A binder for this site on Asp/Glu racemase must cover a nonpolar patch of leucine, valine, alanine and aromatic side chains while accommodating the charged residues around it. A 63-residue helical minibinder was altered against this surface, and each variant was compared with the incumbent, the best design up to that point. All structures and binding effects were computed, and would need to be confirmed by experiment.

Target sequence: MTDTPPDAPPPPDALGDRQKIGVVVPSTNTIVQPETDAVRVTGVTFHIGRIPISNKKISTDNFLDHVAAMRAGIETATDQVMTAGVDSLIMGVALEAFWGGLAGSEDLKAKLSAHAGVPVILGSDAVAAGLRAFGAKRIAVLTPHMPKGDEQVRNWLTEAGFEVTALKGLECASPRAIAQVPEARIRAELQALDAPEVDALVQVGTNLAGAAVCAEAERWLGKPAIAINTVSAWAAMRQAGIADRVRGRGRILEDH

Starting binder: MSEDFSPKTRRILEKLKQSDFNKKFQAALRQASAEGNDDPMDVFLDLISDPKNLKEFWDLFFE

Computed backbone of the complex, before any changes:
């Protein structure tokens, strides 16, 4: 008698039978999960890996402890979500997405992909891909950042081939404060950033609740308004060959 | 005990403390403090805005 080798593929998940997509975010993020779930299609499921973020006061004496814990937490959150058998990862952290120009983000993406063994989607790359799908060149950008973060976002987008004609950083005082920015404020800032020369608006910041506002704004702006969590989910689905359209969640998902 | 770092975090912290990156960071902290800036996050973000320093930082953790 001979053993039959176990070469049959496992049966698919009951709900995520087309794709399971991991999303790795800081534990303080309360926006990525609901915004990503809002754009799921039949057969696609999203699974959150949370990077532990300490509430302890940061000081010069304990700063390296915080950095080491955060870095270990990225790997641990990634490894944890990978136990669910996800097919790709969205990295939902702005520092990793935009800092250090194209070279910095490409280096990190390669390292994360090699570690996880699946494709990694950075929000920066997803924004660029979305803008290219619209043929947009001149863009206005909304961020939750302080000026240093704004400079990194501007530099990254400029290197990627876009002209940043205006940028508004909200200067949020903490990670939690980002999620507390009301939709009315986001709407007002998108209105203020718009100008006739702007081809598209971009909302950066995964903990800024811009997805619904951006989708709504496309109707009264008459041009694309790309929210980073929407376009990241779009990019993750399109790279997997999932071309399903989603209505009411932005032109990127309706038209591309 | 509940505040103890995992073995992975302890290894990362030891690598970070001994790294050339940390030597640069400590020097930047001293310079910033002399100029009246005692915000280590601000200093860290400046340091990693240079792609060479950012790559050196990530190399500590993914090798």
């Amino acid at each position: 008698m001979t053993d039959t080798p176990p070469d049959a593929p496992p049966p698919p998940d009951a709900l995520g039978d087309r794709q399971k997509i991991g999303v790795v975010v800081p534990s303080t993020n309360t926006i990525v999960q609901p915004e990503t779930d809002a754009v799921r299609v039949t057969g696609v499921t999203f699974h959150i890996g949370r990077i532990p973020i300490s509430n302890k006061k940061i000081s010069t004496d304990n700063f390296l402890d915080h950095v080491a814990a955060m870095r270990a937490g990225i790997e641990t959150a990634t490894d944890q979500v990978m136990t669910a058998g996800v097919d790709s990862l969205i990295m939902g952290v702005a520092l990793e997405a935009f800092w250090g120009g194209l070279a910095g983000s490409e280096d990190l993406k390669a390292k994360l992909s090699a570690h996880a063994g699946v494709p990694v989607i950075l929000g920066s790359d997803a924004v660029a891909a979305g803008l290219r799908a619209f043929g947009a060149k001149r863009i206005a950008v909304l961020t939750p950042h302080m000026p240093k973060g704004d400079e990194q976002v501007r530099n990254w987008l400029t290197e990627a081939g876009f002209e940043v004609t205006a940028l508004k950083g909200l200067e949020c005082a903490s990670p939690r404060a980002i999620a507390q920015v009301p939709e009315a404020r986001i709407r007002a800032e998108l209105q203020a950033l718009d100008a006739p020369e702007v081809d598209a608006l971009v909302q950066v910041g995964t903990n800024l609740a811009g997805a619904a506002v951006c989708a709504e704004a496309e109707r009264w702006l008459g041009k694309p308004a790309i929210a980073i969590n929407t376009v990241s989910a779009w990019a993750a689905m399109r790279q997997a060959g999932i071309a399903d359209r989603v209505r009411g969640r932005g032109r990127i998902l309706e038209d591309h | 005990m509940s505040e103890d770092f995992s073995p992975k975090t302890r290894r990362i912290l030891e690598k970070l403390k001994q790294s050339d990156f940390n030597k640069k960071f400590q020097a930047a902290l001293r310079q910033a403090s002399a100029e009246g800036n005692d915000d280590p996050m601000d200093v860290f973000l400046d340091l990693i805005s240079d792609p060479k320093n950012l790559k050196e930082f990530w190399d500590l953790f993914f090798e």

### Variant 1: K8I, L16Y, F61D

Binder Lys8 formed salt bridges with target Glu75 and Asp79, Leu16 lay against target Leu64 and Val67, and Phe61 against target Arg71. The variant ranked lower and was dropped. Ile8 kept only a contact with target Ala72, Tyr16 added target Ala68, and Asp61 scarcely reached the surface. Lost charge pairing and aromatic packing may both have contributed.

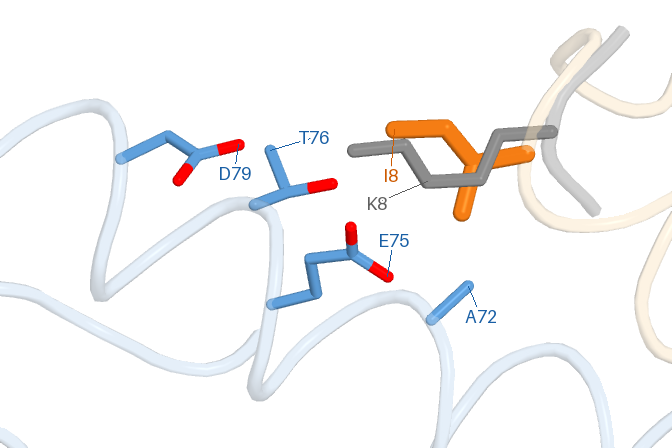
K8I beside target Ala72, Glu75, Thr76 and Asp79, with the old side chain gray, the new one orange and target residues blue. Each close-up shows one of several predicted models, with close polar atoms joined by dashes; a bond that most other predictions lack is treated as absent in the text.

### Variant 2: T9E

Binder Thr9 rested on target Ala68 and Ala69. Glutamate brought a predicted gain, making this the incumbent. Glu9 only grazed the target, so its own contacts did not explain the result. The benefit may have been indirect, since binder Met1 now met target Asp65 and His66, and Phe5 reached target Ala69, although salt bridges from binder Glu3 and Lys8 were lost.

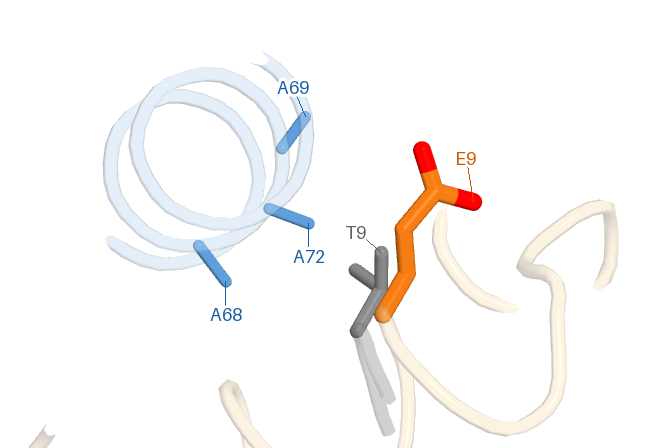
T9E with target Ala68, Ala69 and Ala72.

### Variant 3: I48L

Binder Ile48 contacted target Leu95 and Trp99. With leucine the ranking hardly moved, and the incumbent stayed. Leu48 retained only the Leu95 contact, suggesting that the exact branching mattered little.

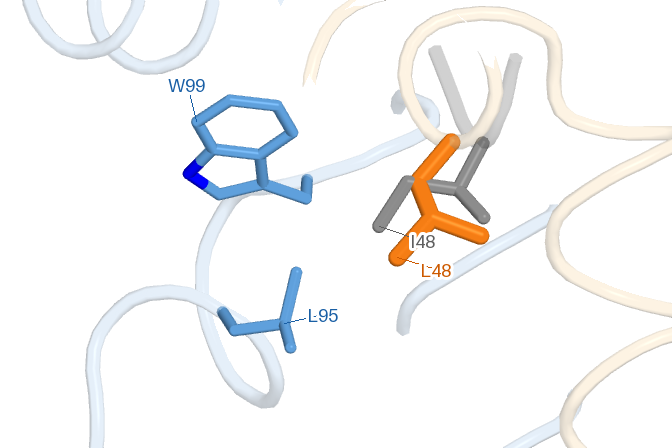
I48L with target Leu95 and Trp99.

### Variant 4: I12W, P40V

Binder Ile12 sat against target Ala68, Arg71 and Ala72, and Pro40 against target Thr60 and Phe63. This variant was expected to be a stronger binder, and both changes were carried forward. Trp12 covered target Val67, Ala68 and Arg71, while Val40 added target Ser59. Broader packing may have outweighed the loss of hydrogen bonds to target Trp99, but neither change was tested alone.

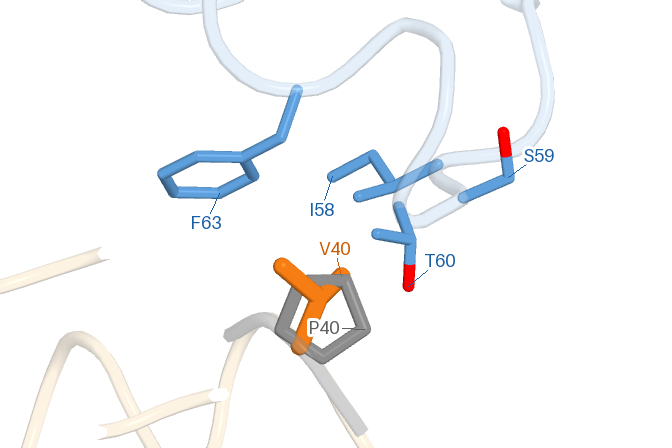
P40V with target Ile58, Ser59, Thr60 and Phe63.

### Variant 5: E9D, Q18G, F61W

Binder Glu9 now touched target Ala72, Gln18 had no lasting partner, and Phe61 lay on target Arg71 and Ile74, with a backbone hydrogen bond to the arginine. The variant ranked about level and was not kept. Asp9 paired with target Arg71 but approached the like-charged Glu75, Gly18 stayed clear, and Trp61 added target Met70. Attraction and repulsion at Asp9 may have offset each other.

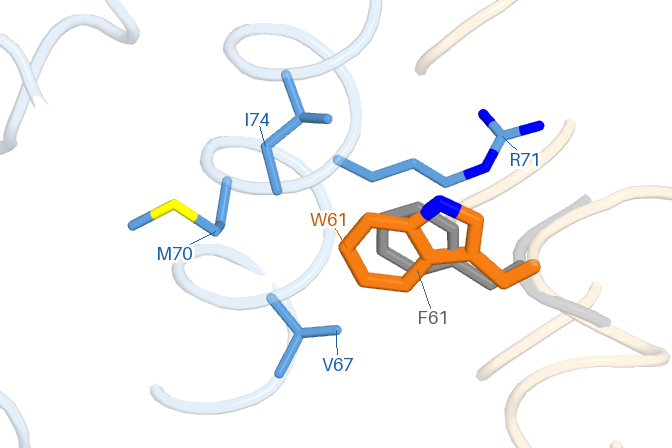
F61W with target Val67, Met70, Arg71 and Ile74.

### Variant 6: D42E, I48V, F61L

Binder Asp42 formed a salt bridge with target Lys148, Ile48 met target Trp99, and Phe61 spanned target Arg71 and Ile74. The predicted loss was large, and the incumbent stood. Glu42 lost the bridge despite keeping the charge, and Leu61 no longer reached Ile74, whereas Val48 stayed on Trp99 and added a backbone hydrogen bond. An overlong acid and a smaller nonpolar side chain were plausible causes, though inseparable here.

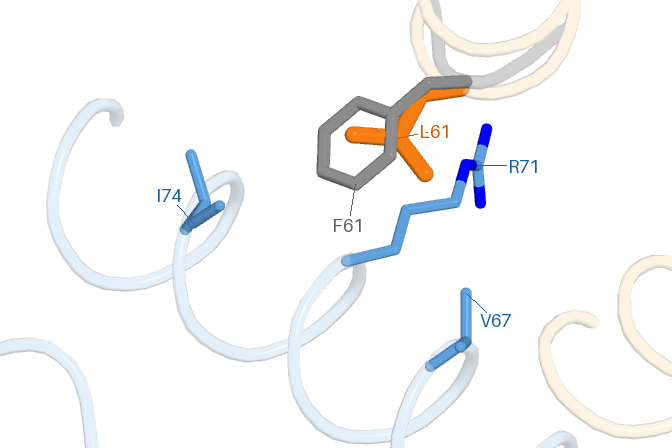
F61L with target Val67, Arg71 and Ile74.

### Variant 7: L16F

Binder Leu16 fitted against target Leu64 and Val67. Phenylalanine ranked lower, so leucine remained. The ring kept Leu64 but lost Val67, and binder Leu13 parted from target Asp65. New contacts from binder Lys17 and Phe61 apparently did not compensate. A flat ring probably suited this spot less well than a branched chain, consistent with the tyrosine in variant 1.

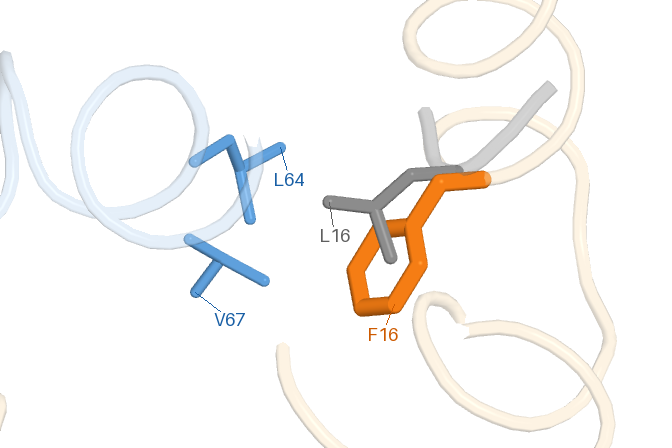
L16F with target Leu64 and Val67.

### Variant 8: F61W

Binder Phe61, which rested on target Arg71 and Ile74, was now changed alone. Predicted binding was essentially unchanged, and phenylalanine was retained. Trp61 preserved those contacts and extended to target Met70, so there seemed to be room for a larger ring but little reward.

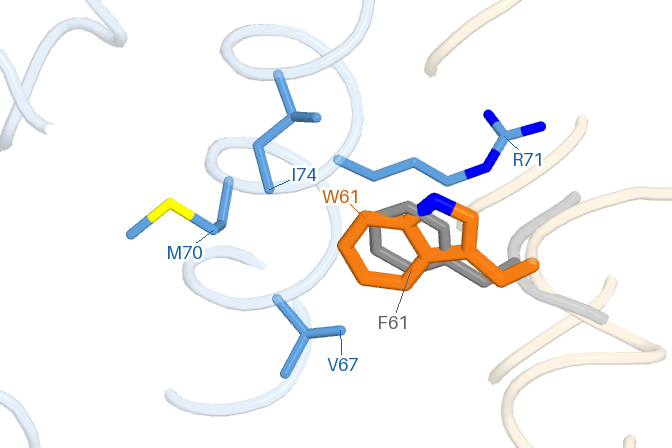
F61W beside target Val67, Met70, Arg71 and Ile74.

### Variant 9: F25L, F61L

Binder Phe25 covered target Phe63 and Leu64, while Phe61 covered target Arg71 and Ile74. Replacing both gave a predicted loss, and the variant was discarded. Leu25 gave up Leu64, which binder Asn22 picked up, and Leu61 again fell short of Ile74. Reduced nonpolar coverage was the likely cost, from either position or both.

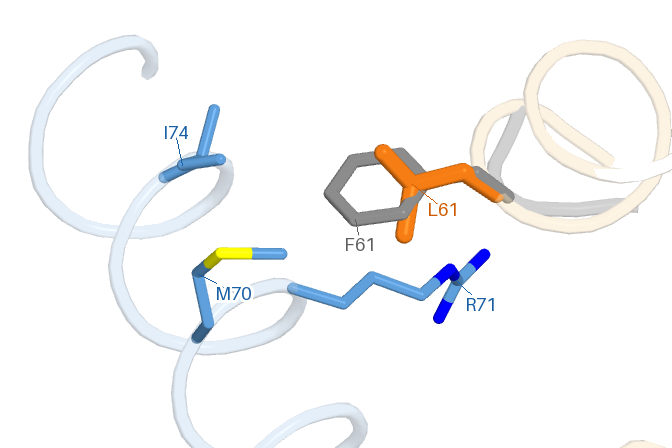
F61L with target Met70, Arg71 and Ile74.

### Variant 10: E9D, I48L, K55S

Binder Glu9 touched target Ala72, Ile48 touched target Trp99, and Lys55 lay near the like charge of target Lys111. There was no clear predicted gain or loss, and the incumbent continued. Ser55 removed that pairing, but Asp9 approached target Glu75 and Leu48 only skimmed Trp99. These effects may have been small or may have cancelled.

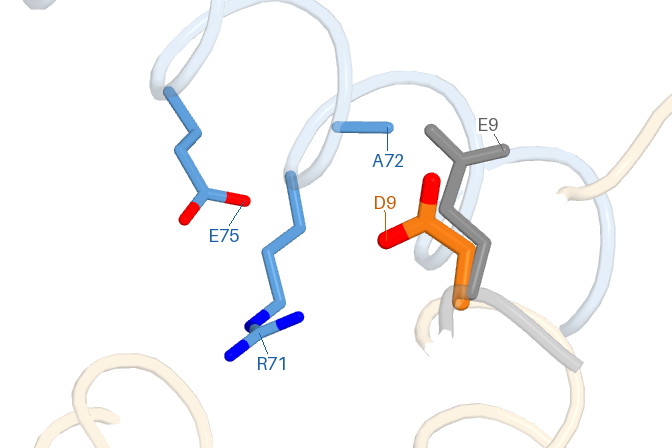
E9D with target Arg71, Ala72 and Glu75.

### Variant 11: Q18G

Binder Gln18 made no persistent contact with the target. Glycine ranked about equally and was not adopted. It made no such contact either, which probably explained the indifference.

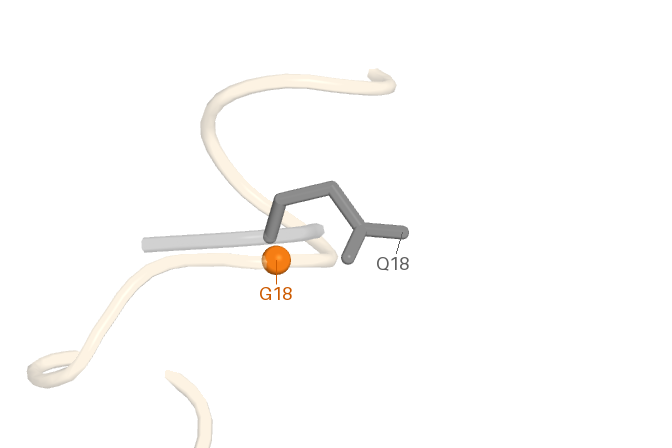
Q18G, with no target residue near enough to be drawn.

### Variant 12: W12R, K55R

Binder Trp12 lay across target Val67, Ala68 and Arg71, and Lys55 was close to target Lys111. This variant was expected to be a much weaker binder and was rejected. Arg12 gained a salt bridge to target Glu75, but abandoned Val67 and Ala68 and put positive charge beside Arg71. Arg55 merely brushed target Asp107, leaving position 12 the likelier, though unproven, cause.

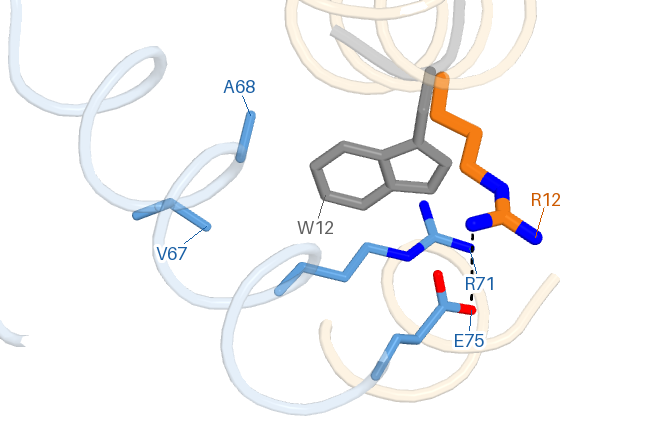
W12R with target Val67, Ala68, Arg71 and Glu75.

### Variant 13: I48L, F61W

Binder Ile48 leaned on target Trp99, and Phe61 on target Arg71 and Ile74. The pair ranked alongside the incumbent without displacing it. Leu48 traded packing for a backbone hydrogen bond to Trp99, and Trp61 again reached target Met70. Each change had been neutral alone, and they appeared not to cooperate.

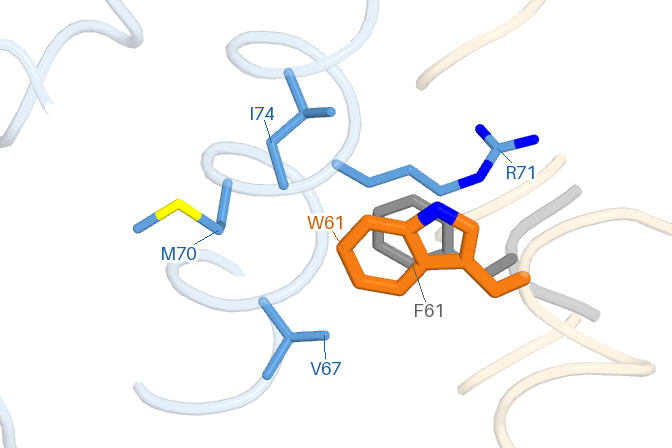
F61W among target Val67, Met70, Arg71 and Ile74.

### Variant 14: M1I, E9M, M41K

Binder Met1 lightly touched target Asp65, Glu9 met target Ala72, and Met41 met target Phe63. The ranking held steady, as did the incumbent. Ile1 had no stable partner, Met9 kept Ala72, and Lys41 only grazed Phe63. A negative charge at binder position 9 therefore seemed dispensable.

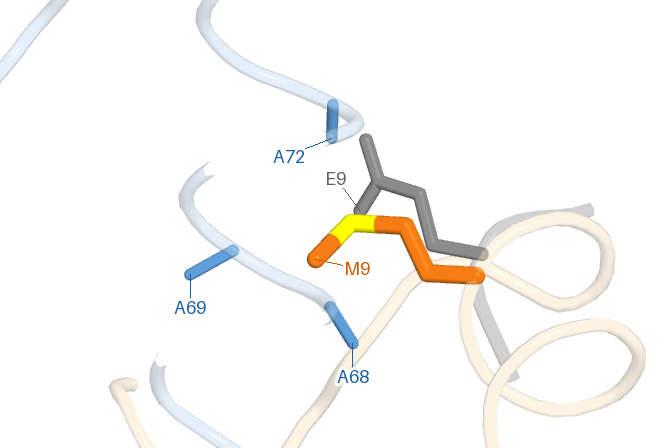
E9M with target Ala68, Ala69 and Ala72.

### Variant 15: F25H, L29M, E63R

Binder Phe25 contacted target Phe63 and Leu64, while binder Leu29 and Glu63 just reached target Thr60 and Arg71, respectively. Predicted binding stayed much the same, and nothing was carried forward. His25 kept Phe63, binder Asn22 took up Leu64, Met29 remained marginal, and Arg63 made a backbone hydrogen bond with Arg71. Histidine's ring may have been an adequate substitute.

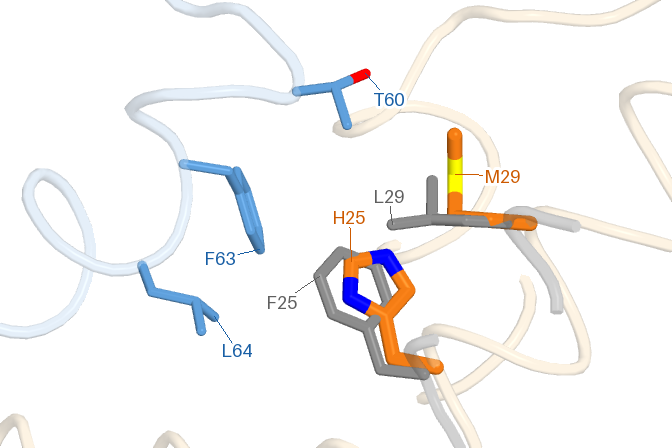
F25H and L29M with target Thr60, Phe63 and Leu64.

### Variant 16: E9D, L47F, W58L

Binder Glu9 touched target Ala72, Leu47 had no lasting target contact, and Trp58 lay on target Leu108 and Lys111. The variant ranked higher and became the incumbent. Leu58 kept both contacts and added target Asp107, Asp9 sat near target Glu75, and Phe47 stayed off the interface. E9D had appeared in neutral variants, so a better fit at position 58 or altered internal packing at 47 seemed more likely, but no change was isolated.

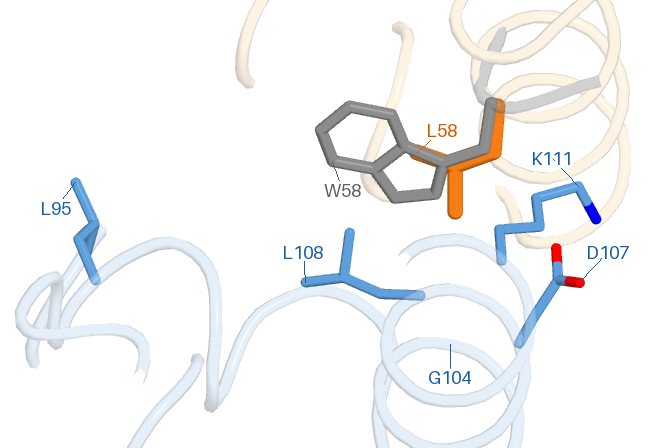
W58L with target Leu95, Gly104, Asp107, Leu108 and Lys111.

### The resulting design

Variant 16 was the best overall and ranked far higher than the start, with a confidently predicted interface. Its net changes were T9D (by way of glutamate), I12W, P40V, L47F and W58L.

Final binder: MSEDFSPKDRRWLEKLKQSDFNKKFQAALRQASAEGNDDVMDVFLDFISDPKNLKEFLDLFFE

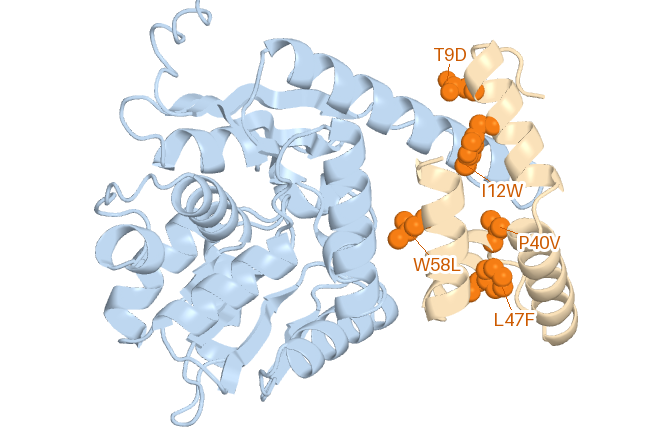
The whole final complex, with the target pale blue, the binder pale orange and side chains differing from the start as orange spheres.

The predictions favored nonpolar coverage of the target helix from Phe63 to Ile74. On the binder, this meant tryptophan at 12, leucine at 16, valine at 40, a ring at 25, and phenylalanine or tryptophan at 61. Binder Leu58 covered target Leu108 and Lys111, and binder Asp42 paired with target Lys148. Binder Phe5, Leu13, Phe44, Leu45, Phe57 and Phe62 supplied further packing, and Asp46 and Asp59 further salt bridges, but none of these was varied.

Binder positions 9, 18 and 48 tolerated some substitution. The predictions disfavored an aromatic ring at 16 and, on the weaker evidence of combined changes, arginine at 12, leucine or aspartate at 61, and loss of the salt bridges from Lys8 or Asp42. Overall, they favored well-fitted nonpolar side chains over the target's hydrophobic patch, with charge pairs kept to its edges.